The target is a metallo-endopeptidase of the ImmA/IrrE family from Bacillales, or possibly one domain of it. The site is a patch of strands and loops where aromatic and aliphatic side chains sit among polar and acidic ones.

Target sequence: MPYIKKKIEALTKKYKTNCPFQLAQSKGILVQYADLGETLGFYFQSNRIQIININYNLQQHEQRFVCAHELGHAVLHSKANAPFMKKNTFLSVDRLEVEANRFAVELLLPDEVFYEHKDSSMTVQEIAAMYCVPGEIAHLKKMDPHGLDDRVCFYR

The starting antibody Fv: VH: QVHLVQSGSELKKPGASVKVSCKASGYNITFLALKWVRQAPGQGLEWMGWIIPAFGIPAYAQGFTGRFVFSLDTSVDTAFLEISSLKTEDTGIYYCATEIFFQDSSSGGGLKVKSVWGRGTLVTVSS VL: QSVLTQPPSASGTPGQSVNISCSGSSSNIGSSFVYWYQQLPGTAPKLLIYRDDERPSGVPDRFSGSKSDTSASLAISGLRSEDEADYYCATRDKSLNAELFGGGTKLTVL

Co-folded model of the target and the binder:
């Protein structure tokens, strides 16, 4: 749990982006698109080539979350065979899929997003949707109480 | 350039089997999503199903379960369609096809598509 | 048993415009992107339109796609004799978990 946020902080600091497509490119991960039917995407590695495949028939905002999820596999589970991502993956209890979902949620919804919307009337699900996170898994977001206190002290 | 090279025409009798090949050149077949499409004489296009080499398991359209088998030999970048117990209504052209999506920086960063179709393999089933 | 309905034929004269319709349902056109293919006589299909209204590289802008509700349309302006071909719409049907092709439209350029 905390180590996922630490990895994301290291990645976003090193490459100066939280865009999953830019992060994949910077890490030498090939991002491809194909018609995958009901499969949303998958991560695959063979012969030192890391590949994220994304269903081309998804909306762009869906493709962004799928890319973030499969990047989670590339970063956290680089040598494991990961399950193919489907709609029910959002509700999966499989450890690798839960970790990949959490990686994607934490990457796309950094704590600053919620701090910047603190005075709005928007629900957590509405905020998550603005950042391409499905409402079904927005609950995976974990706020860092100490980081929030520290951020209040870092006034510009 | 990516090409899909299909095997030549087949003339078969009812009850025989046929194996159509589809060789990918200029690209590793492992990274493709391949579909098979049938076209009976004078008829339209009919999706038979698909195989994604990374999945290892083919999927078939309704009506193509049983006698139709998709398989791969990734060592030679070749996909296969095998049809057993051939019937006269299996007569037609069989295509393998894929769409490859890539980013083209010269066009302002939008995604591009390249649709690649084999030339088709005519299978004639006649007594 | 195609669930995407196209007119079996269409015609026009050089320089005119033609529209080819494709009727489906909420489980296919109404929920999935539409693709259009051109098939010249004796050749494999060629992709003309993807994701309802986008063109691959090398496809002229006189080919355009549109979609409304459960129907799609391919428009061809400035008809040329080389446009004489069969045209197919295609989409994914979510209830069948399959790709569907329309029955095809034979375009004649007179």
């Amino acid at each position: 749990m905390p180590y996922i946020k630490k990895k994301i902080e290291a990645l976003t600091k090193k490459y100066k982006t939280n865009c999953p497509f830019q992060l994949a490119q910077s890490k030498g991960i090939l991002v491809q698109y194909a018609d995958l039917g009901e499969t949303l995407g998958f991560y695959f590695q063979s012969n030192r080539i890391q590949i994220i495949n994304i269903n081309y028939n998804l909306q762009q905002h869906e493709q962004r979350f799928v890319c973030a999820h499969e990047l989670g596999h590339a970063v956290l589970h680089s040598k494991a065979n990961a399950p193919f991502m489907k709609k029910n993956t959002f509700l999966s209890v499989d450890r690798l899929e839960v970790e990949a979902n959490r990686f994607a949620v934490e990457l796309l919804l950094p704590d600053e997003v919620f701090y910047e919307h603190k005075d709005s009337s928007m629900t957590v699900q509405e905020i998550a949707a603005m950042y391409c996170v499905p409402g079904e898994i927005a609950h995976l977001k974990k706020m860092d109480p100490h980081g929030l206190d520290d951020r209040v002290c870092f006034y510009r | 350039q990516v090409h899909l090279v299909q095997s030549g025409s087949e003339l078969k009798k009812p009850g025989a089997s046929v194996k159509v090949s589809c060789k990918a050149s200029g690209y590793n077949i492992t990274f493709l999503a391949l579909k098979w499409v049938r076209q009976a004489p004078g008829q339209g296009l009919e999706w038979m199903g698909w195989i994604i080499p990374a999945f290892g398991i083919p999927a078939y359209a309704q009506g193509f379960t049983g006698r139709f088998v998709f398989s791969l030999d990734t060592s030679v970048d070749t996909a296969f369609l095998e049809i057993s117990s051939l019937k006269t209504e299996d007569t037609g052209i069989y295509y393998c096809a894929t769409e490859i999506f890539f980013q083209d920086s010269s066009s302002g960063g939008g995604l591009k598509v390249k649709s690649v179709w084999g030339r088709g393999t005519l299978v004639t089933v006649s007594s | 048993q195609s669930v995407l309905t196209q007119p079996p034929s269409a015609s026009g004269t050089p320089g005119q415009s033609v529209n080819i319709s494709c009727s489906g349902s909420s489980s296919n056109i109404g929920s999935s992107f539409v693709y259009w293919y051109q098939q010249l006589p004796g050749t494999a299909p060629k992709l003309l339109i993807y994701r309802d209204d986008e063109r691959p590289s090398g496809v002229p802008d006189r080919f355009s796609g549109s979609k409304s509700d459960t129907s799609a349309s391919l428009a061809i302006s400035g008809l040329r004799s080389e446009d004489e071909a069969d045209y197919y719409c295609a989409t994914r049907d979510k209830s069948l978990n399959a790709e569907l092709f329309g029955g095809g439209t034979k375009l004649t350029v007179l």

Every structure and binding outcome here comes from computation, not from experiment. Numbering is sequential along each chain. Binder residues carry a VH or VL prefix, and unprefixed residues belong to the target. Each step mutates the best design so far, called the template.

## Step 1: VH position 31

VH Phe31→Ser gives a poorer predicted binder. In CDR-H1, the phenylalanine rests against Ile49 and Ile51 while its backbone hydrogen-bonds to Gln32. With serine, the complex cannot be modelled reliably, probably because so small and polar a side chain leaves the isoleucines uncovered. The template stays.

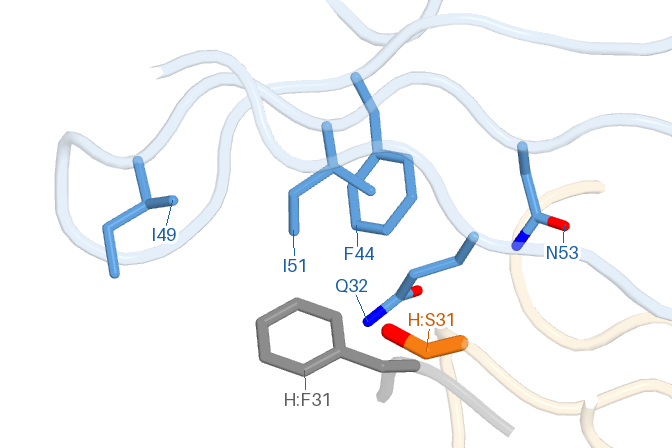
VH Phe31→Ser near Gln32, Phe44, Ile49 and Ile51, with the old side chain gray, the new one orange and target residues blue. Here and below, any dashes link polar atoms that lie close in one sampled model; the text counts only contacts that most of the models share.

## Step 2: VH position 52

With VH Ile52→Pro, computed binding goes down. This CDR-H2 isoleucine lies against Leu36 and Phe42, and the variant has no dependable binding mode. Proline likely reaches less of that hydrophobic surface and may distort the loop. Isoleucine is kept.

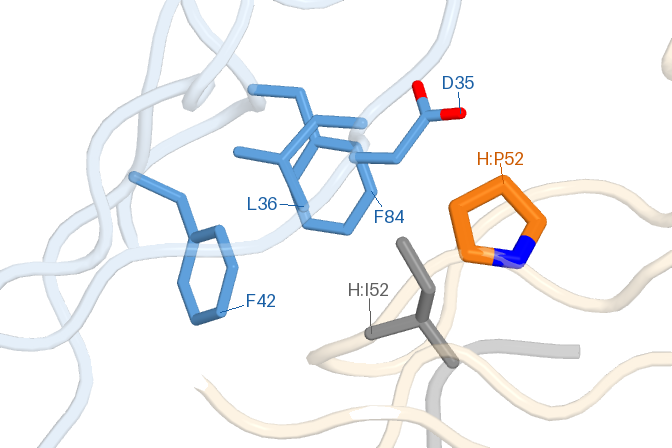
VH Ile52→Pro beside Leu36 and Phe42.

## Step 3: VH position 55

VH Phe55→Lys outperforms the template in silico. The CDR-H2 ring touched Thr39, Phe42 and Phe84. Lysine keeps the Phe84 contact and adds a hydrogen bond to the backbone of Ala82, while VH Ile52 trades Leu36 for Phe84. A long carbon chain with a polar tip seems to suit this loop. The mutation is carried forward.

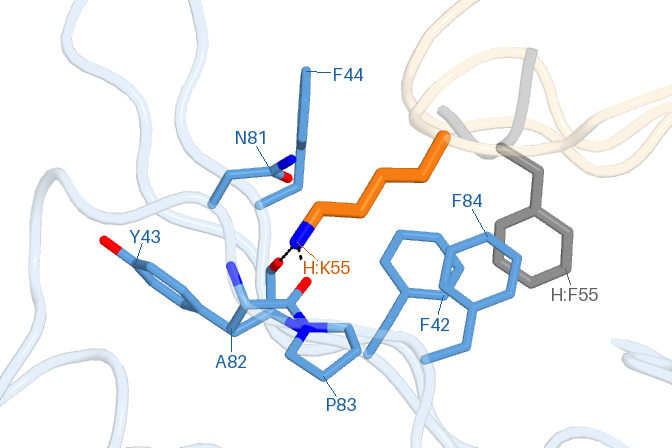
VH Phe55→Lys with Phe42, Asn81, Ala82 and Phe84.

## Step 4: VH position 100

VH Ile100→Asn ranks lower and is dropped. The CDR-H3 isoleucine leans on Gln32, and with asparagine the antibody's placement becomes uncertain. Although glutamine is polar, the shape of its partner may matter more here than a chance to hydrogen-bond.

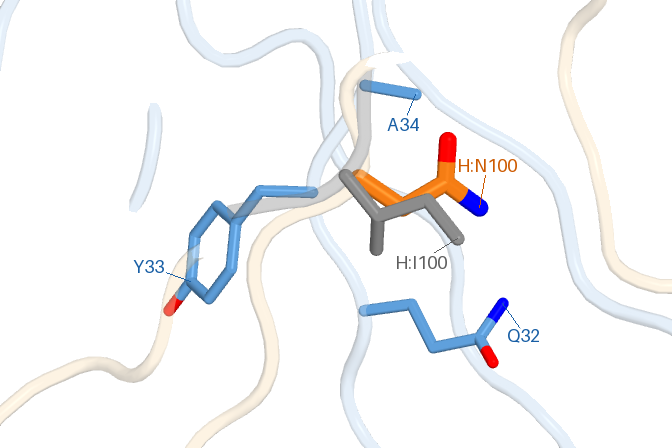
VH Ile100→Asn next to Gln32, Tyr33 and Ala34.

## Step 5: VH position 33

Computed binding goes up with VH Ala33→Val. The CDR-H1 alanine only grazed Ala34, Asp35 and Leu36, whereas valine sits firmly against Ala34, plausibly filling a small gap. VH Ile57 also picks up Phe84. Valine joins the template.

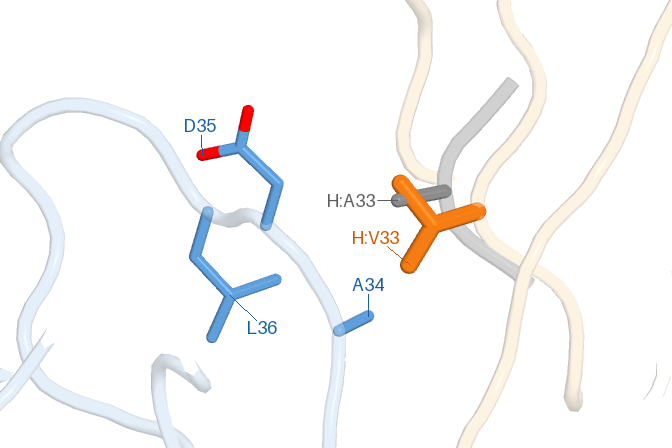
VH Ala33→Val facing Ala34, Asp35 and Leu36.

## Step 6: VH position 100 and VL position 92

VH Ile100→Leu + VL Arg92→Glu makes a far poorer predicted binder, and both are discarded. In the template, VH Ile100 contacts Gln32, while VL Arg92 in CDR-L3 touches Gly37 and forms a salt bridge with Asp35. The variant yields no trustworthy complex. Glutamate would put like charges together, and leucine branches differently from isoleucine, but their effects cannot be separated.

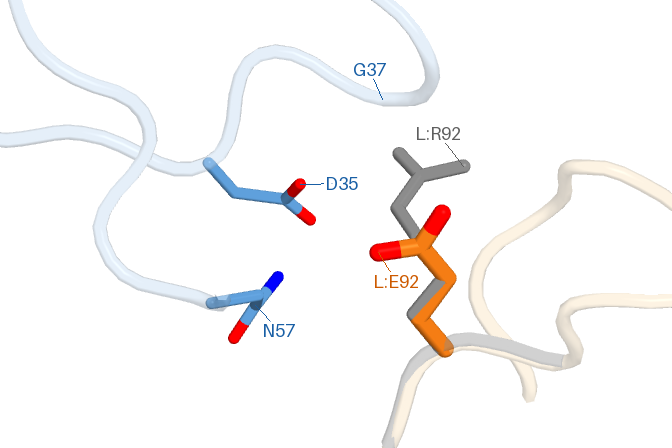
VL Arg92→Glu near Asp35 and Gly37, with the variant laid onto the earlier design's pose.

## Step 7: VH position 31

VH Phe31→Tyr ranks about level with the template, which stays. Tyrosine keeps the backbone hydrogen bond to Gln32 and the packing with Phe44 and Ile51, but not Ile49. Elsewhere, VH Thr30 and VL Arg51 gain hydrogen bonds, while VH Ala54 and VL Phe33 each lose packing. Set beside serine, this suggests that the large ring is what counts.

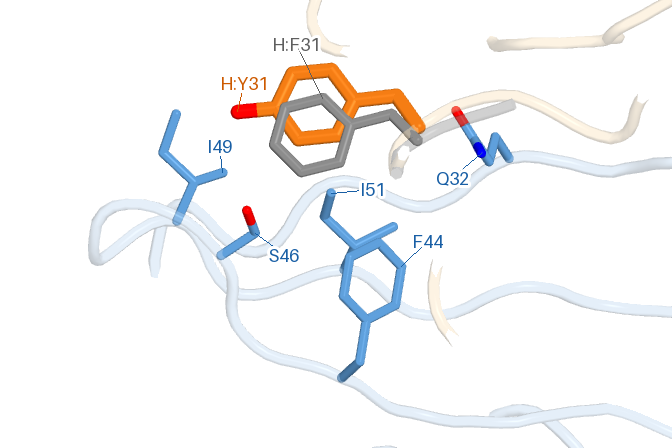
VH Phe31→Tyr among Gln32, Phe44, Ser46, Ile49 and Ile51.

## Step 8: VH positions 50 and 54

VH Trp50→Tyr + VH Ala54→Leu underperforms in silico. In CDR-H2, the tryptophan lay against Leu36; tyrosine hydrogen-bonds to that residue's backbone and touches Gly37. Leucine adds Phe84 to alanine's partners, Phe42 and Phe44. VL Asn97 gains a hydrogen bond to Glu38, but VH Lys55 loses one to Asn81, and VL Phe33 leaves Asn57. Crowding is possible, though neither mutation can be singled out. Neither is kept.

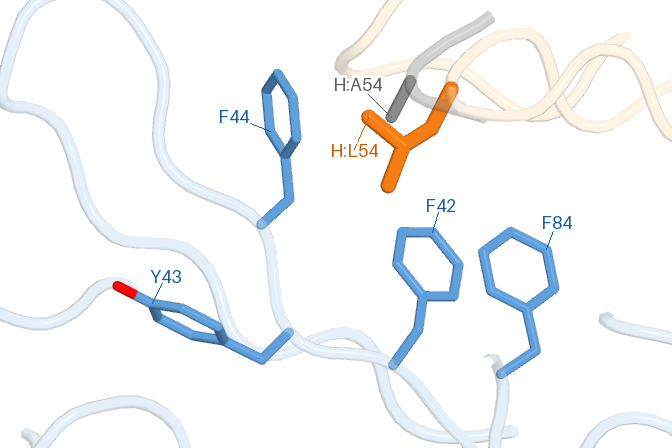
VH Ala54→Leu against Phe42, Phe44 and Phe84.

## Step 9: VH position 50

VH Trp50→Ser gives a better predicted binder and becomes the template. Serine makes no lasting target contact, but VH Val33 now packs against Leu36, as the tryptophan did. VL Phe33 swaps its packing with Asn57 for a backbone hydrogen bond, VL Arg51 gains one to Tyr56, and VH Leu111 lets go of Tyr56. Removing bulk may let the surrounding loops settle more favorably.

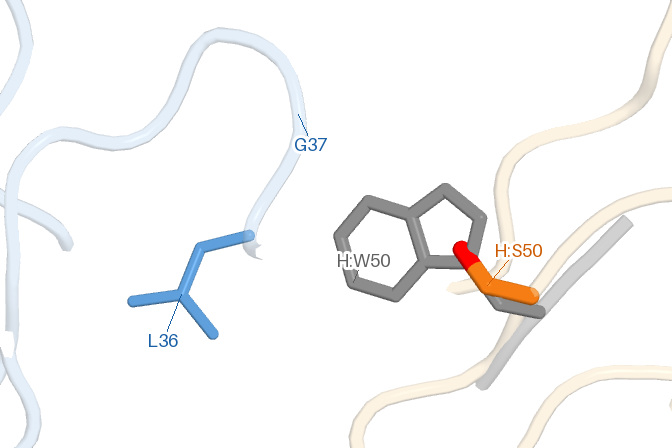
VH Trp50→Ser near Leu36 and Gly37.

## Step 10: VL position 50

The design ranks lower with VL Tyr50→Gly, so tyrosine stays. This framework residue only brushes Tyr56, and glycine has no steady contact. Yet the backbone hydrogen bonds from VL Phe33 and VL Arg51 disappear, along with VL Phe33's packing against Tyr56. New contacts, including a hydrogen bond from VL Tyr35 to Asn57, apparently fail to compensate. The framework ring probably props up its neighbors.

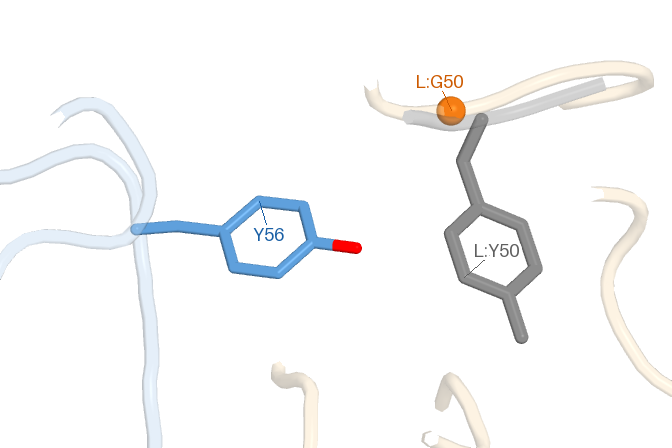
VL Tyr50→Gly beside Tyr56.

## Step 11: VH position 101 and VL position 35

With VH Phe101→Tyr + VL Tyr35→Asn, computed binding goes up. In CDR-H3, the new tyrosine preserves phenylalanine's backbone-to-backbone hydrogen bond with Tyr33 and its packing against Tyr33 and Tyr56. In CDR-L1, asparagine hydrogen-bonds to Tyr56, where the old ring only packed. That bond is a plausible contributor, but neither mutation is tested alone. Both are carried forward.

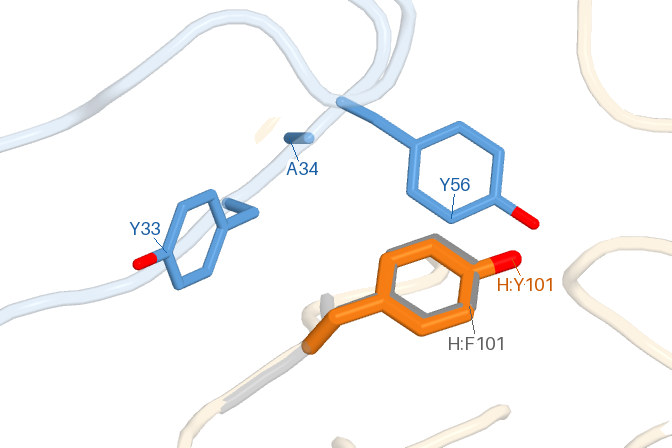
VH Phe101→Tyr with Tyr33, Ala34 and Tyr56.

## Step 12: VH position 99

VH Glu99→Lys is a poorer predicted binder and is set aside. Both side chains make only glancing contact with Tyr33 and Ala34, so direct contacts do not explain the result. However, VL Phe33, VL Asn35 and VL Arg51 lose hydrogen bonds to Asn57 and Tyr56. Reversing a charge at the base of CDR-H3 may unsettle the neighboring VL loops.

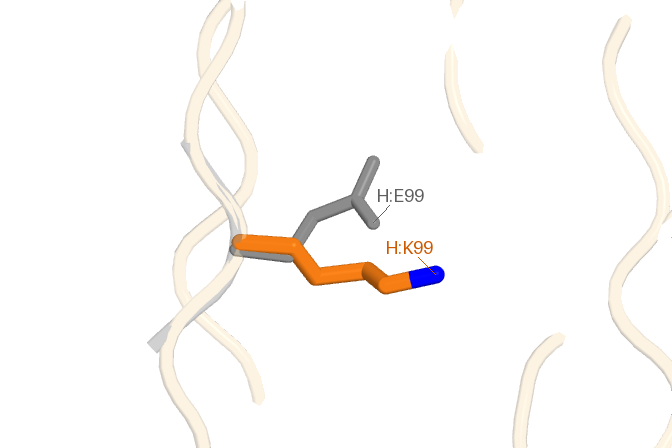
VH Glu99→Lys, with no target residue close enough to be drawn.

## Step 13: VH position 111

Computed binding is essentially unchanged by VH Leu111→Thr. The shorter threonine gives up leucine's contact with Tyr33. Elsewhere in CDR-H3, VH Phe102 meets Gln32 and VH Ser105 hydrogen-bonds to Gln25, perhaps offsetting the loss. The template keeps leucine.

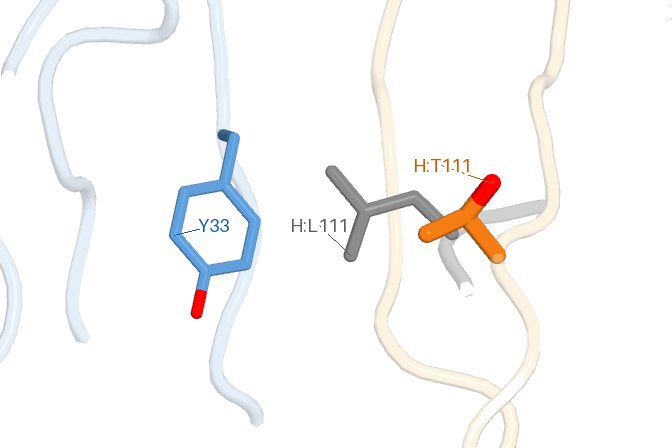
VH Leu111→Thr near Tyr33.

## Step 14: VL position 97

VL Asn97→His ranks about the same and is not adopted. Histidine retains this CDR-L3 position's contact with Glu38 and adds a hydrogen bond to it. That may be worth little on a loop where water can compete for the glutamate.

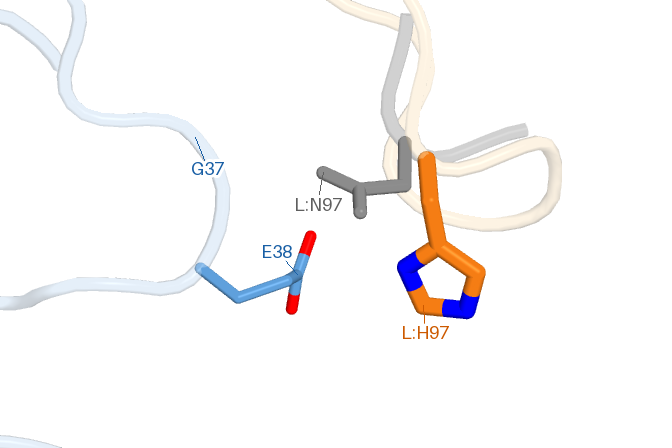
VL Asn97→His beside Gly37 and Glu38.

## The best design

The template from step 11 is the overall best, carrying VH Ala33→Val + VH Trp50→Ser + VH Phe55→Lys + VH Phe101→Tyr + VL Tyr35→Asn. It is a far better predicted binder than the start, and its interface is modelled with confidence.

Its sequence: VH: QVHLVQSGSELKKPGASVKVSCKASGYNITFLVLKWVRQAPGQGLEWMGSIIPAKGIPAYAQGFTGRFVFSLDTSVDTAFLEISSLKTEDTGIYYCATEIYFQDSSSGGGLKVKSVWGRGTLVTVSS VL: QSVLTQPPSASGTPGQSVNISCSGSSSNIGSSFVNWYQQLPGTAPKLLIYRDDERPSGVPDRFSGSKSDTSASLAISGLRSEDEADYYCATRDKSLNAELFGGGTKLTVL

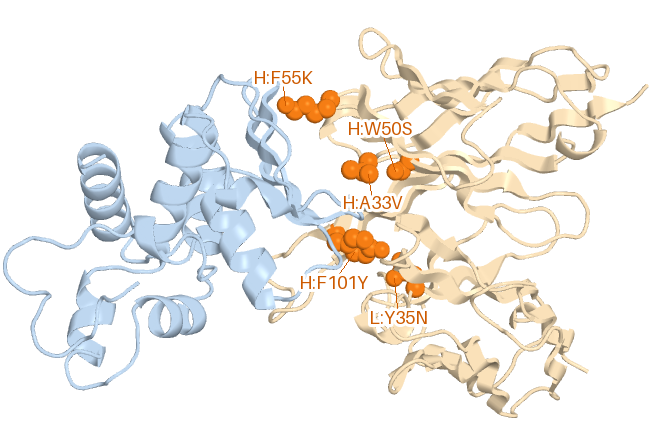
The whole final complex, with the target pale blue, the binder pale orange and side chains that differ from the start as orange spheres.

## What this target wants

On the hydrophobic strands, the predictions favor an aromatic ring at VH 31 over Phe44 and Ile51, isoleucine at VH 52 against Phe42 and Phe84, and valine at VH 33 against Ala34 and Leu36. They also favor keeping VH Ile100 on Gln32, a small residue at VH 50, and lysine at VH 55 to reach the Ala82 backbone.

Around Tyr33, Tyr56 and Asn57, the preferred arrangement pairs tyrosine at VH 101 with asparagine at VL 35, supported by backbone hydrogen bonds from VL Phe33 and VL Arg51. VL Arg92 supplies a positive partner for Asp35, while VH 111 and VL 97 each tolerate the one alternative tried.

The predictions argue against serine at VH 31, proline at VH 52, asparagine at VH 100, and the two double mutations of steps 6 and 8. They also warn against treating light contact as a license to mutate: VL Tyr50 and VH Glu99 hardly meet the target, yet the replacement tried at each lowers computed binding.